Designing a nanobody against a Bacillaceae nucleotidyltransferase family protein

The site on this nucleotidyltransferase family protein from Bacillaceae poses a problem of mixed chemistry. Aspartates project from its strands, lysines and an arginine line one of its helices, and aromatic side chains lie on both helices and loops. A binder has to cover these unlike surfaces at once, and every polar group that it takes out of water needs a partner. All structures and binding outcomes described here are computed, and none has been measured.

The target sequence is: MINYEKQLKEMLEQNEEIIHLLSCLSDLDLPFDYYVAAGCVANTVWNQLSGNAIDYGISDIDLVYYDKGNQLSEREFQQILSSMIKSFPYQLDIKNQANVHFWYEEKFGFAIPAYTSINEAIASWPTTATAVGVKMEKNDKMTMYAPYHLDDLFNMRIVPNKVIVTKEIYEYKARKWKAKWPNLVVYDW

The starting nanobody (VHH) is: QVQLVESGGGMVQPGGSLRLSCAASGFTFSNYDMSWVRRAPGKGPEWVSTIDPGSEIINYADSVKGRFTISRDNAKNTLYLQMNSLKPEDTALYYCAALSDFTVDAHWGQGTQVTVSS

The two are predicted to dock like this:
Amino acid sequence: MINYEKQLKEMLEQNEEIIHLLSCLSDLDLPFDYYVAAGCVANTVWNQLSGNAIDYGISDIDLVYYDKGNQLSEREFQQILSSMIKSFPYQLDIKNQANVHFWYEEKFGFAIPAYTSINEAIASWPTTATAVGVKMEKNDKMTMYAPYHLDDLFNMRIVPNKVIVTKEIYEYKARKWKAKWPNLVVYDW
Amino acid sequence: QVQLVESGGGMVQPGGSLRLSCAASGFTFSNYDMSWVRRAPGKGPEWVSTIDPGSEIINYADSVKGRFTISRDNAKNTLYLQMNSLKPEDTALYYCAALSDFTVDAHWGQGTQVTVSS
Repeated sequence: MINYEKQLKEMLEQNEEIIHLLSCLSDLDLPFDYYVAAGCVANTVWNQLSGNAIDYGISDIDLVYYDKGNQLSEREFQQILSSMIKSFPYQLDIKNQANVHFWYEEKFGFAIPAYTSINEAIASWPTTATAVGVKMEKNDKMTMYAPYHLDDLFNMRIVPNKVIVTKEIYEYKARKWKAKWPNLVVYDW
Repeated sequence: QVQLVESGGGMVQPGGSLRLSCAASGFTFSNYDMSWVRRAPGKGPEWVSTIDPGSEIINYADSVKGRFTISRDNAKNTLYLQMNSLKPEDTALYYCAALSDFTVDAHWGQGTQVTVSS
């Protein structure tokens, strides 16, 4: 019986910097939903499956949250975490998913529906394999949200998630990721 | 604070050339995929080109292939678009974007106007 959630937890625990971030986030008692997501997860799994160094190609950590009231700005969130974690080797890319529809309308001139939750935001990400978020609970239990499960991630399958991403952007990402992890199997649009 | 500032737009005659620049600050530019996206009057956004951190994976929209060249200088935190053989249909507001690798999120500039007319 394959337990991909257990395997993901064990793989993530090998990166002390990521675990430290997750622990710091759990200590903040944040009043909104959040996850450390996407690239942190994909890089961790695919590096290990490919025999690469654990941090190969990791430069940014995606931190997504859902704060409809805008009680904590992305800049303020960054400042809090920077005060708690000295010498963090990765850049945090912090995004309030409650605000994605505002910048979309501003730049592209048409409305999209606002996300109603952090889970809806994650479910819209470009591929099924990478639509994954993790967080640590105060009891050191790791909570995972993977609306398309972990099978594509662990079997190195790149499958388009046709919610927001375009064919052109999907094909670019797939080509870039295939060059980084040659064993990925890219599915057609 | 993430900032992307485009420059180099202007008016040019058909067949002319322009070079756009995008100066980046507030993030590690050398780690990001960078794109140019344009929006013509009365139209939705159109992806133009994307370049990876190492300048090894480069894609162009068919409408600009062979005429436009995307490049980057990671030491100067600057993205470029060399536009040659410009046509009236290239008239648009051109945006620089830093793409999230794994989400749908991006950082955007305010854009620079390119106008191709006699």

Residues are numbered sequentially along each chain, without an antibody numbering scheme. In the starting model, the binder's CDR1 and CDR2 lie against the target helix carrying Y172, R175 and K176, and CDR1 also reaches target Q91. CDR3 extends across the site, touching target K95, W125, T130 and W177, while framework residues rest near target F108. Each variant is made from the best design so far, called the template, and is compared with it.

The first variant combines S100K and F102K in CDR3 and is predicted to bind better than the starting design. Binder S100 offers only a backbone hydrogen bond to target K173. The lysine keeps that bond and adds salt bridges to target D60, D62 and D93. At binder position 102, phenylalanine sits in a pocket formed by target A38, G39, A42, T130 and W177. Lysine occupies much the same place, reaches target W46 and hydrogen bonds to target N43. Its hydrocarbon stem can line a pocket while its amine finds a polar partner. Pairing a positive charge with the aspartate cluster is a plausible source of the gain, but the two mutations arrive together and neither can take the credit alone. Both enter the template.

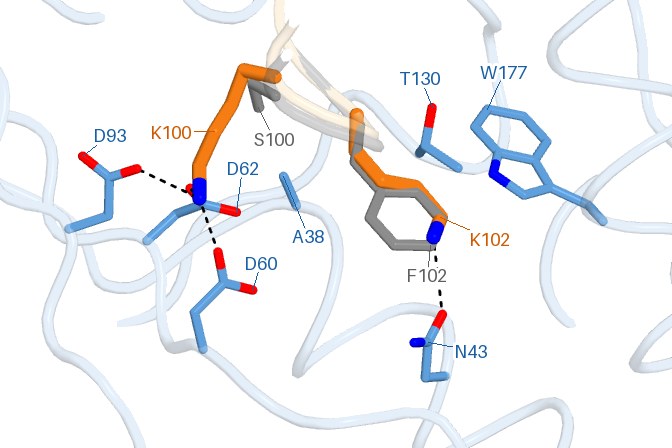
S100K and F102K are shown with target N43, D60, D62, D93 and W177, with old side chains in gray, new ones in orange and target residues in blue. In every panel, a dashed line is a polar contact in that particular model; the text follows the consensus of the predictions, so the two can differ.

Pairing I58Q in CDR2 with K102L in CDR3 gives a large predicted loss. In the template, binder I58 hydrogen bonds to target R175 through its backbone, and binder K102 fills the pocket and bonds to target N43. The variant cannot be placed reliably on the target, so there are no new contacts to compare. Leucine cannot make the side-chain bond to N43, which makes it a suspect, although I58Q may also contribute. Neither mutation is kept.

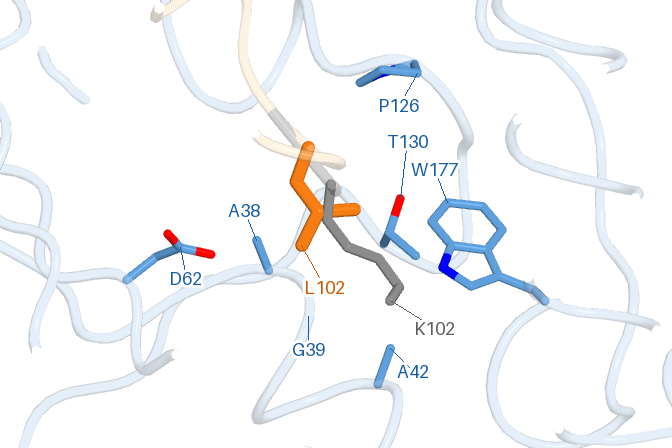
K102L is shown among target A38, G39, A42, T130 and W177.

With D33E in CDR1, predicted affinity is much lower. Binder D33 lies against target Y172 and K176, making a hydrogen bond to the tyrosine and a salt bridge to the lysine. Glutamate retains the packing and the salt bridge but loses the hydrogen bond, and binder D52 loses its contacts with the same target residues. Since the charge is unchanged, the likely difficulty is the extra methylene in a closely fitted patch. The template keeps aspartate.

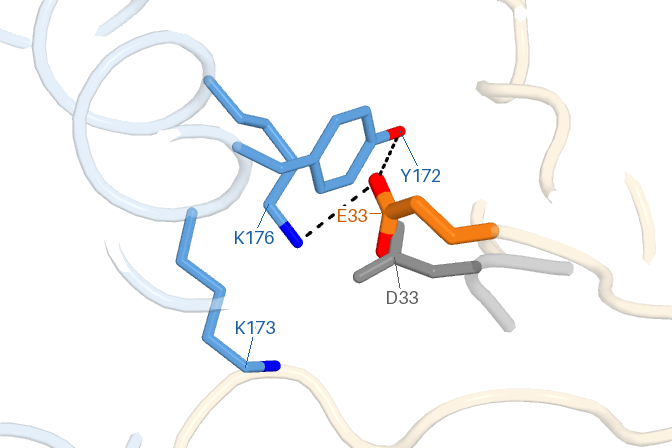
D33E is shown beside target Y172, K173 and K176.

The CDR3 mutation D105N is predicted to bind worse. Binder D105 rests against target K95 and hydrogen bonds to target Q97, whereas asparagine only grazes target K95 and V100. The two side chains are nearly the same size, which suggests that the carboxylate matters, perhaps through attraction to the nearby lysine. The mutation is dropped.

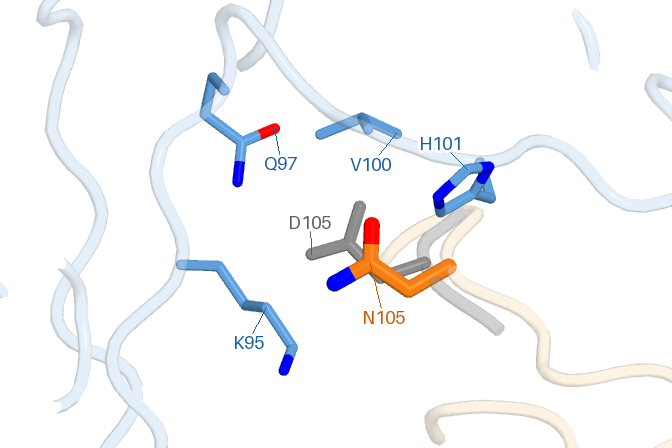
D105N is shown with target K95, Q97, V100 and H101.

K102T in CDR3 is strongly disfavored by the calculation. Threonine still touches target A38, G39, T130 and W177, and it makes a hydrogen bond to the backbone of G39. However, it gives up the lysine's contacts with target N43 and W46. In CDR2, binder I58 also loses its bond to target R175. A short polar side chain apparently cannot replace one that spans the pocket, and K102 stays.

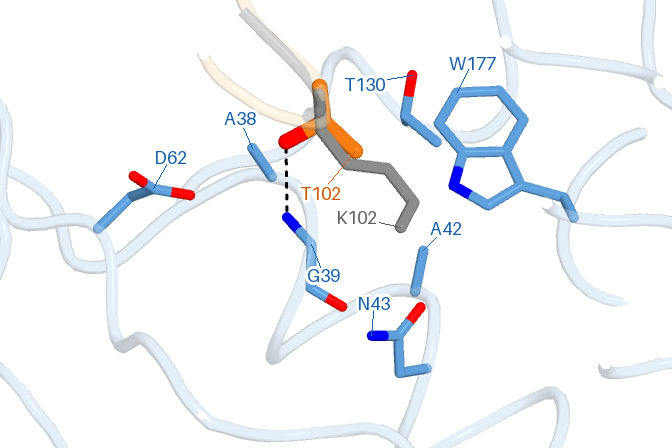
K102T is shown with target A38, G39, N43, T130 and W177.

T28S in CDR1 leaves predicted affinity about the same. Serine preserves the hydrogen bond that threonine makes to target Q91, so the threonine methyl group seems to contribute little. The bond from binder N31 to target S59 disappears without an evident cost. With no clear advantage to the change, the template retains T28.

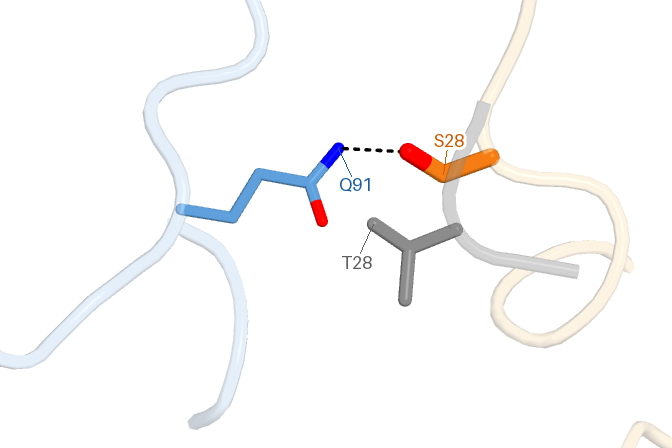
T28S is shown next to target Q91.

A variant carrying D105L in CDR3 is less likely to bind, by the model. Leucine maintains contact with target K95 but cannot reproduce the aspartate's hydrogen bond to target Q97. New bonds from the binder backbone to target Y104 and K107 do not make up the difference. Both asparagine and leucine remove the charge and lose the Q97 bond, so an acid appears to suit this position better than a neutral group, whether polar or greasy. D105 remains.

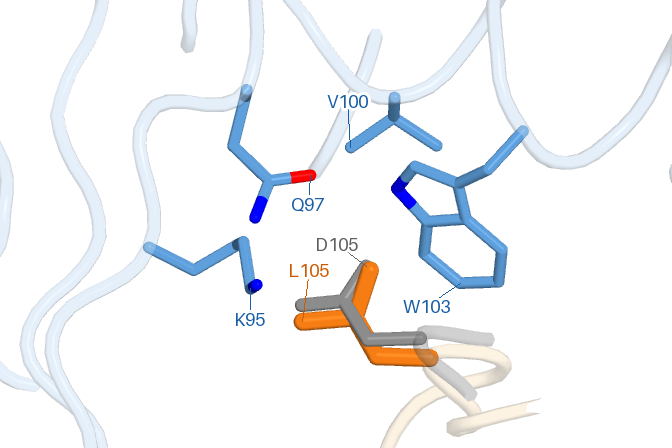
D105L is shown with target K95, Q97, V100 and W103.

Together, D52L in CDR2 and T103R in CDR3 produce a predicted loss. Arginine keeps the threonine's contact with target W125, touches target V64 and forms salt bridges with target D62 and D93. Leucine lies against target Y172, but the aspartate's backbone bond to that residue and its contact with target K176 are gone. Binder I57 also comes away from target Y172, R175 and K176. The disturbance along this helix may outweigh the new salt bridges, particularly as binder K100 already pairs with those aspartates. The separate effects are unknown, and both mutations are set aside.

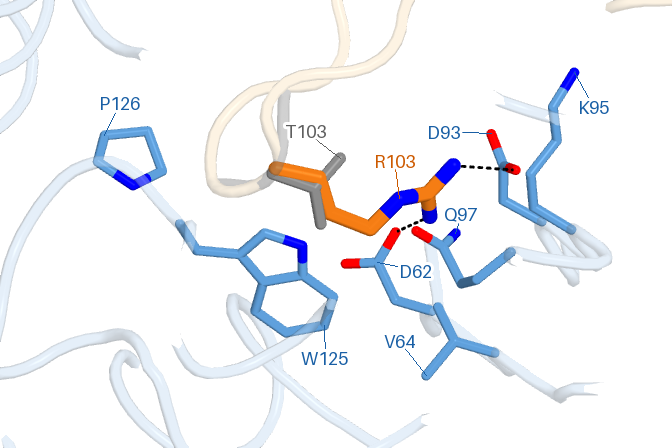
T103R is shown with target D62, V64, D93 and W125.

The CDR3 pair D101Q and T103M is predicted to bind far worse. In the template, binder D101 forms a salt bridge with target K176, a hydrogen bond with target W177 and a backbone bond with target K173, while binder T103 leans on target W125. The calculation finds no dependable arrangement for the mutated complex. Removing such a well-connected carboxylate could explain this, but the methionine cannot be ruled out as a cause. The template is unchanged.

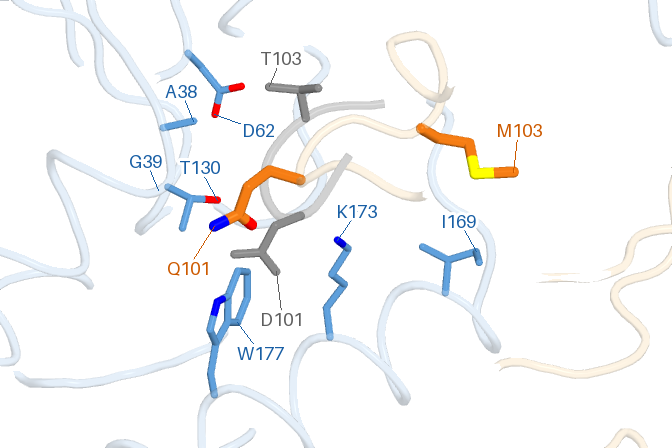
D101Q and T103M are shown with target D62, T130, I169, K173 and W177.

Predicted affinity is far lower with K100I in CDR3. Isoleucine cannot form the lysine's salt bridges to target D60, D62 and D93, and the variant's placement is too uncertain for its contacts to be read. A branched hydrocarbon would presumably leave the acidic cluster without a countercharge. This supports keeping K100, although it does not show how much of the earlier gain comes from replacing serine.

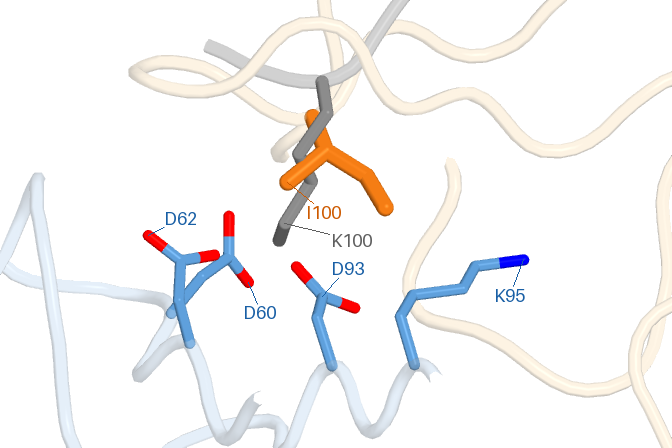
K100I is shown with target D60, D62, D93 and K95.

N31H in CDR1 yields a predicted gain. Asparagine hydrogen bonds to target S59, whereas histidine bonds to target D60 and lies against both D60 and Q91. The ring probably helps by offering a broader surface while remaining able to donate a hydrogen bond at the edge of the acidic cluster. Contacts shift elsewhere too: binder L99 meets target W103, while the bonds from binder Y32 to target D93 and from binder D105 to target Q97 drop out. H31 joins the two lysines in the template.

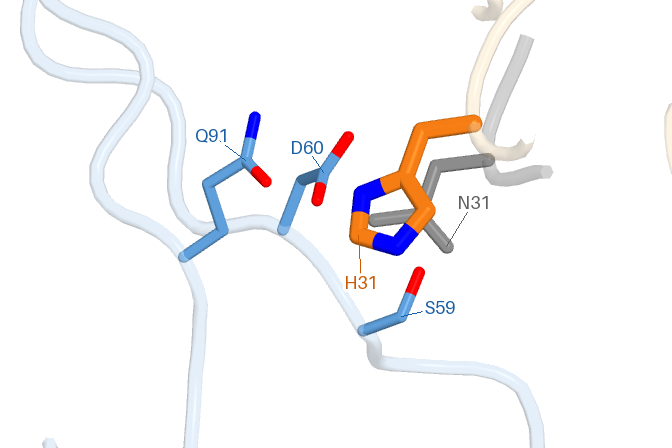
N31H is shown beside target S59, D60 and Q91.

The calculation favors V104N in CDR3. Valine makes nonpolar contacts with target F102, W125, P126 and I164. Asparagine keeps those with W125 and I164 and adds hydrogen bonds to both the backbone and the side chain of target S124. Although this patch is largely hydrophobic, it offers polar partners that valine cannot use, and a compact amide seems able to reach them with little added bulk. N104 is carried into the template.

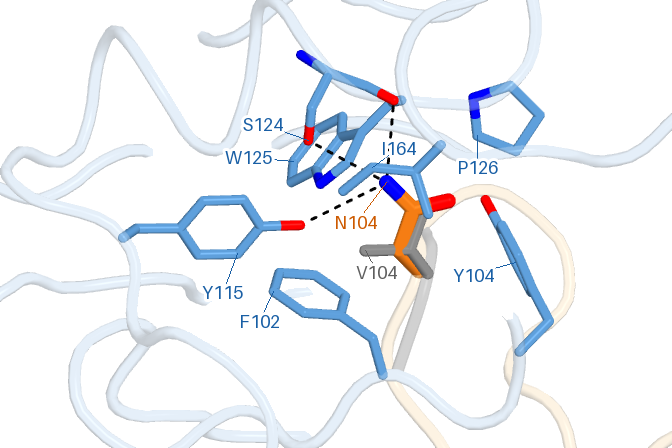
V104N is shown with target F102, S124, W125, P126 and I164.

Combining I51Y in CDR2 with K102Y in CDR3 makes the design much less likely to bind, by the model. Binder position 51 only brushes target Y172 with either side chain. Tyrosine at 102 hydrogen bonds to target N43 and W177 but lacks the lysine's contacts with target A42 and W46, and binder H31 loses its hold on target D60 and Q91. A rigid ring in the pocket may shift the binder, or the larger residue at 51 may disturb the nanobody itself. A bond to N43 is not enough to rescue this pair, and neither mutation is adopted.

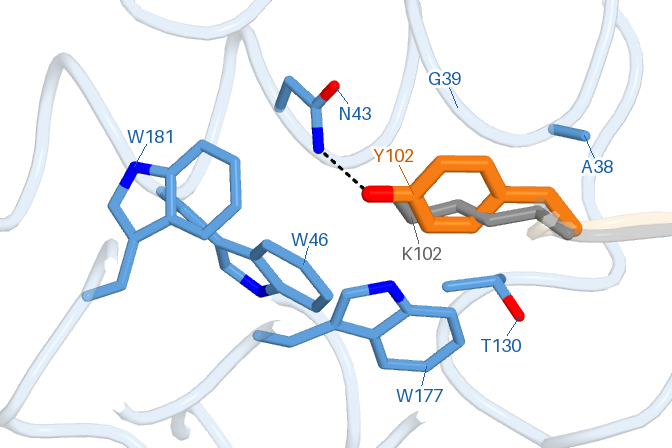
K102Y is shown among target A38, G39, N43, W46, T130 and W177.

D33S in CDR1 and N59R in CDR2 together bring a large predicted loss. Serine hydrogen bonds to target Y172 and K176 but cannot supply the aspartate's salt bridge. Binder N59 lies against target Y172 and bonds to target R175. The arginine replacing it pairs with target E171 but also puts positive charge close to R175. Binder H31 again parts from target D60 and Q91. Both mutations make the binder more positive opposite a basic stretch of helix, a plausible shared reason for the result. Both are discarded.

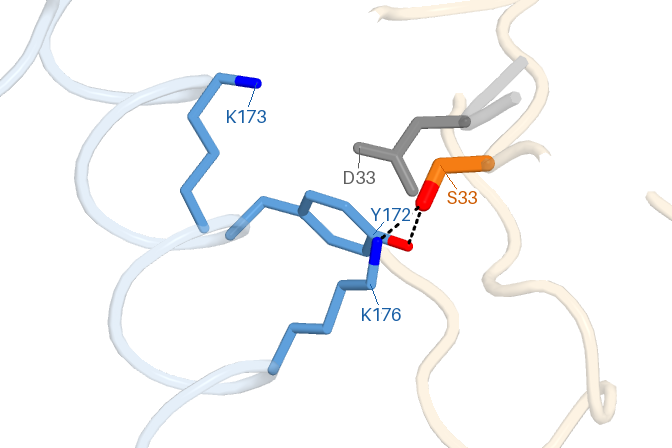
D33S is shown with target Y172, K173 and K176.

D33E, now made on the template containing H31 and N104, is predicted to bind much worse. This time glutamate makes only glancing contact with target Y172, losing both the hydrogen bond to it and the salt bridge to target K176. The contacts of binder H31 with target D60 and Q91 also disappear. The same outcome in two backgrounds strengthens the inference that side-chain length matters here, and D33 is retained.

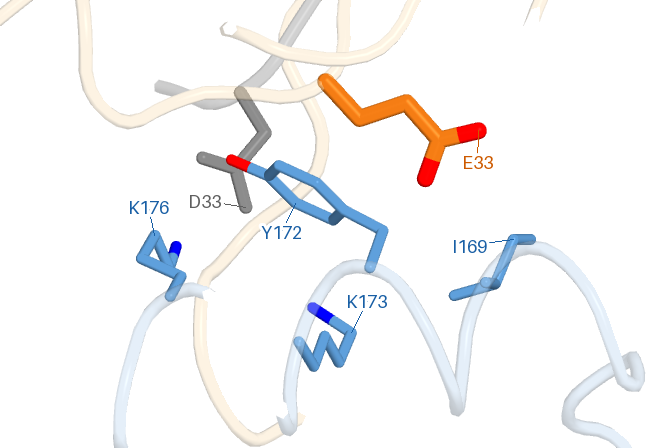
D33E is shown with target I169, Y172, K173 and K176.

For D101V in CDR3, predicted affinity is much lower. Valine touches target I169 and K173 but loses the aspartate's polar links to target K173, K176 and W177. The effect extends to CDR1, where binder T28 and H31 lose their bonds to target Q91 and D60, respectively. A new salt bridge from binder D105 to target K95 does not compensate. As a single mutation, this variant points more directly than the earlier pair to D101 as an anchor for the loop, and the aspartate stays.

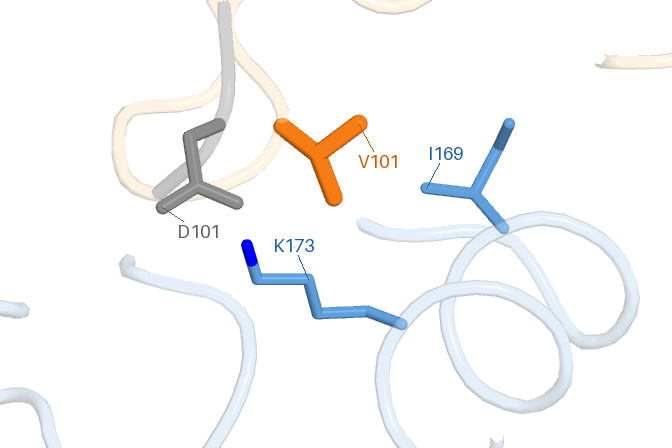
D101V is shown with target I169 and K173, with the old binder laid onto the new pose.

N104Y in CDR3 is heavily disfavored by the calculation. Tyrosine keeps the asparagine's bond to the backbone of target S124, adds one to the backbone of target V165, and spreads over target S124, W125, P126, I164 and V165. It does lose the bond to the S124 side chain, but the contacts do not readily explain so large a predicted loss. The template keeps N104.

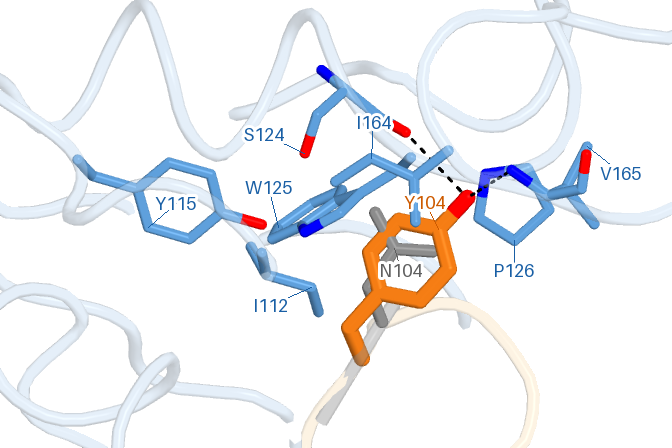
N104Y is shown with target S124, W125, P126, I164 and V165.

The best design overall carries N31H, S100K, F102K and V104N. It is predicted to bind far better than the starting nanobody, and its interface, in which binder D105 again bonds to target Q97, is modelled with confidence.

Its sequence is: QVQLVESGGGMVQPGGSLRLSCAASGFTFSHYDMSWVRRAPGKGPEWVSTIDPGSEIINYADSVKGRFTISRDNAKNTLYLQMNSLKPEDTALYYCAALKDKTNDAHWGQGTQVTVSS

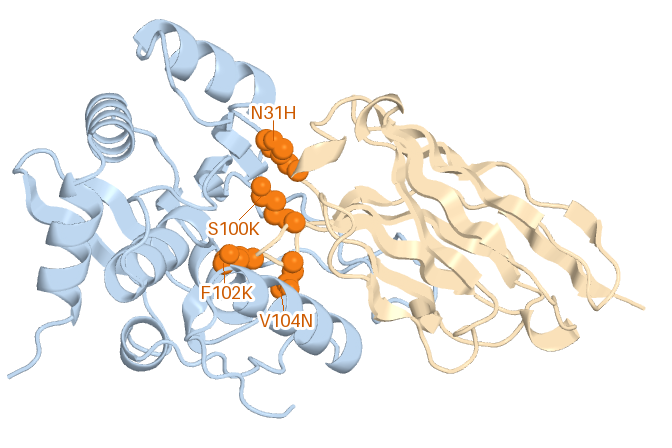
The whole final complex is shown with the target in pale blue, the binder in pale orange and the side chains that differ from the start as orange spheres.

The predictions favor a binder whose CDR3 matches the target's charges locally. That means lysine at 100 facing target D60, D62 and D93, aspartate at 101 engaging target K176 and W177, and aspartate at 105 beside target K95 and Q97. At binder position 102 they favor a long, flexible side chain with a polar tip, with lysine reaching target N43 and W46. At 104 they favor a compact amide that bonds to target S124. In CDR1, the preferred residues are histidine at 31, against target D60 and Q91, and the short acid aspartate at 33, against target Y172 and K176. Position 28 accepts either threonine or serine. Binder D52, I57, I58 and N59 complete the contact with the basic helix and are reasonable to preserve, although the CDR2 mutations all come paired with others.

The predictions argue against lengthening binder D33, removing the charge at 100, 101 or 105, shortening K102 to threonine, or placing a bulky ring at 104. More tentatively, they also disfavor added positive charge opposite target R175 and K176. Several disfavored variants gain salt bridges or hydrogen bonds while contacts fall away in another loop, so a new contact is best judged by how much of the existing interface survives with it.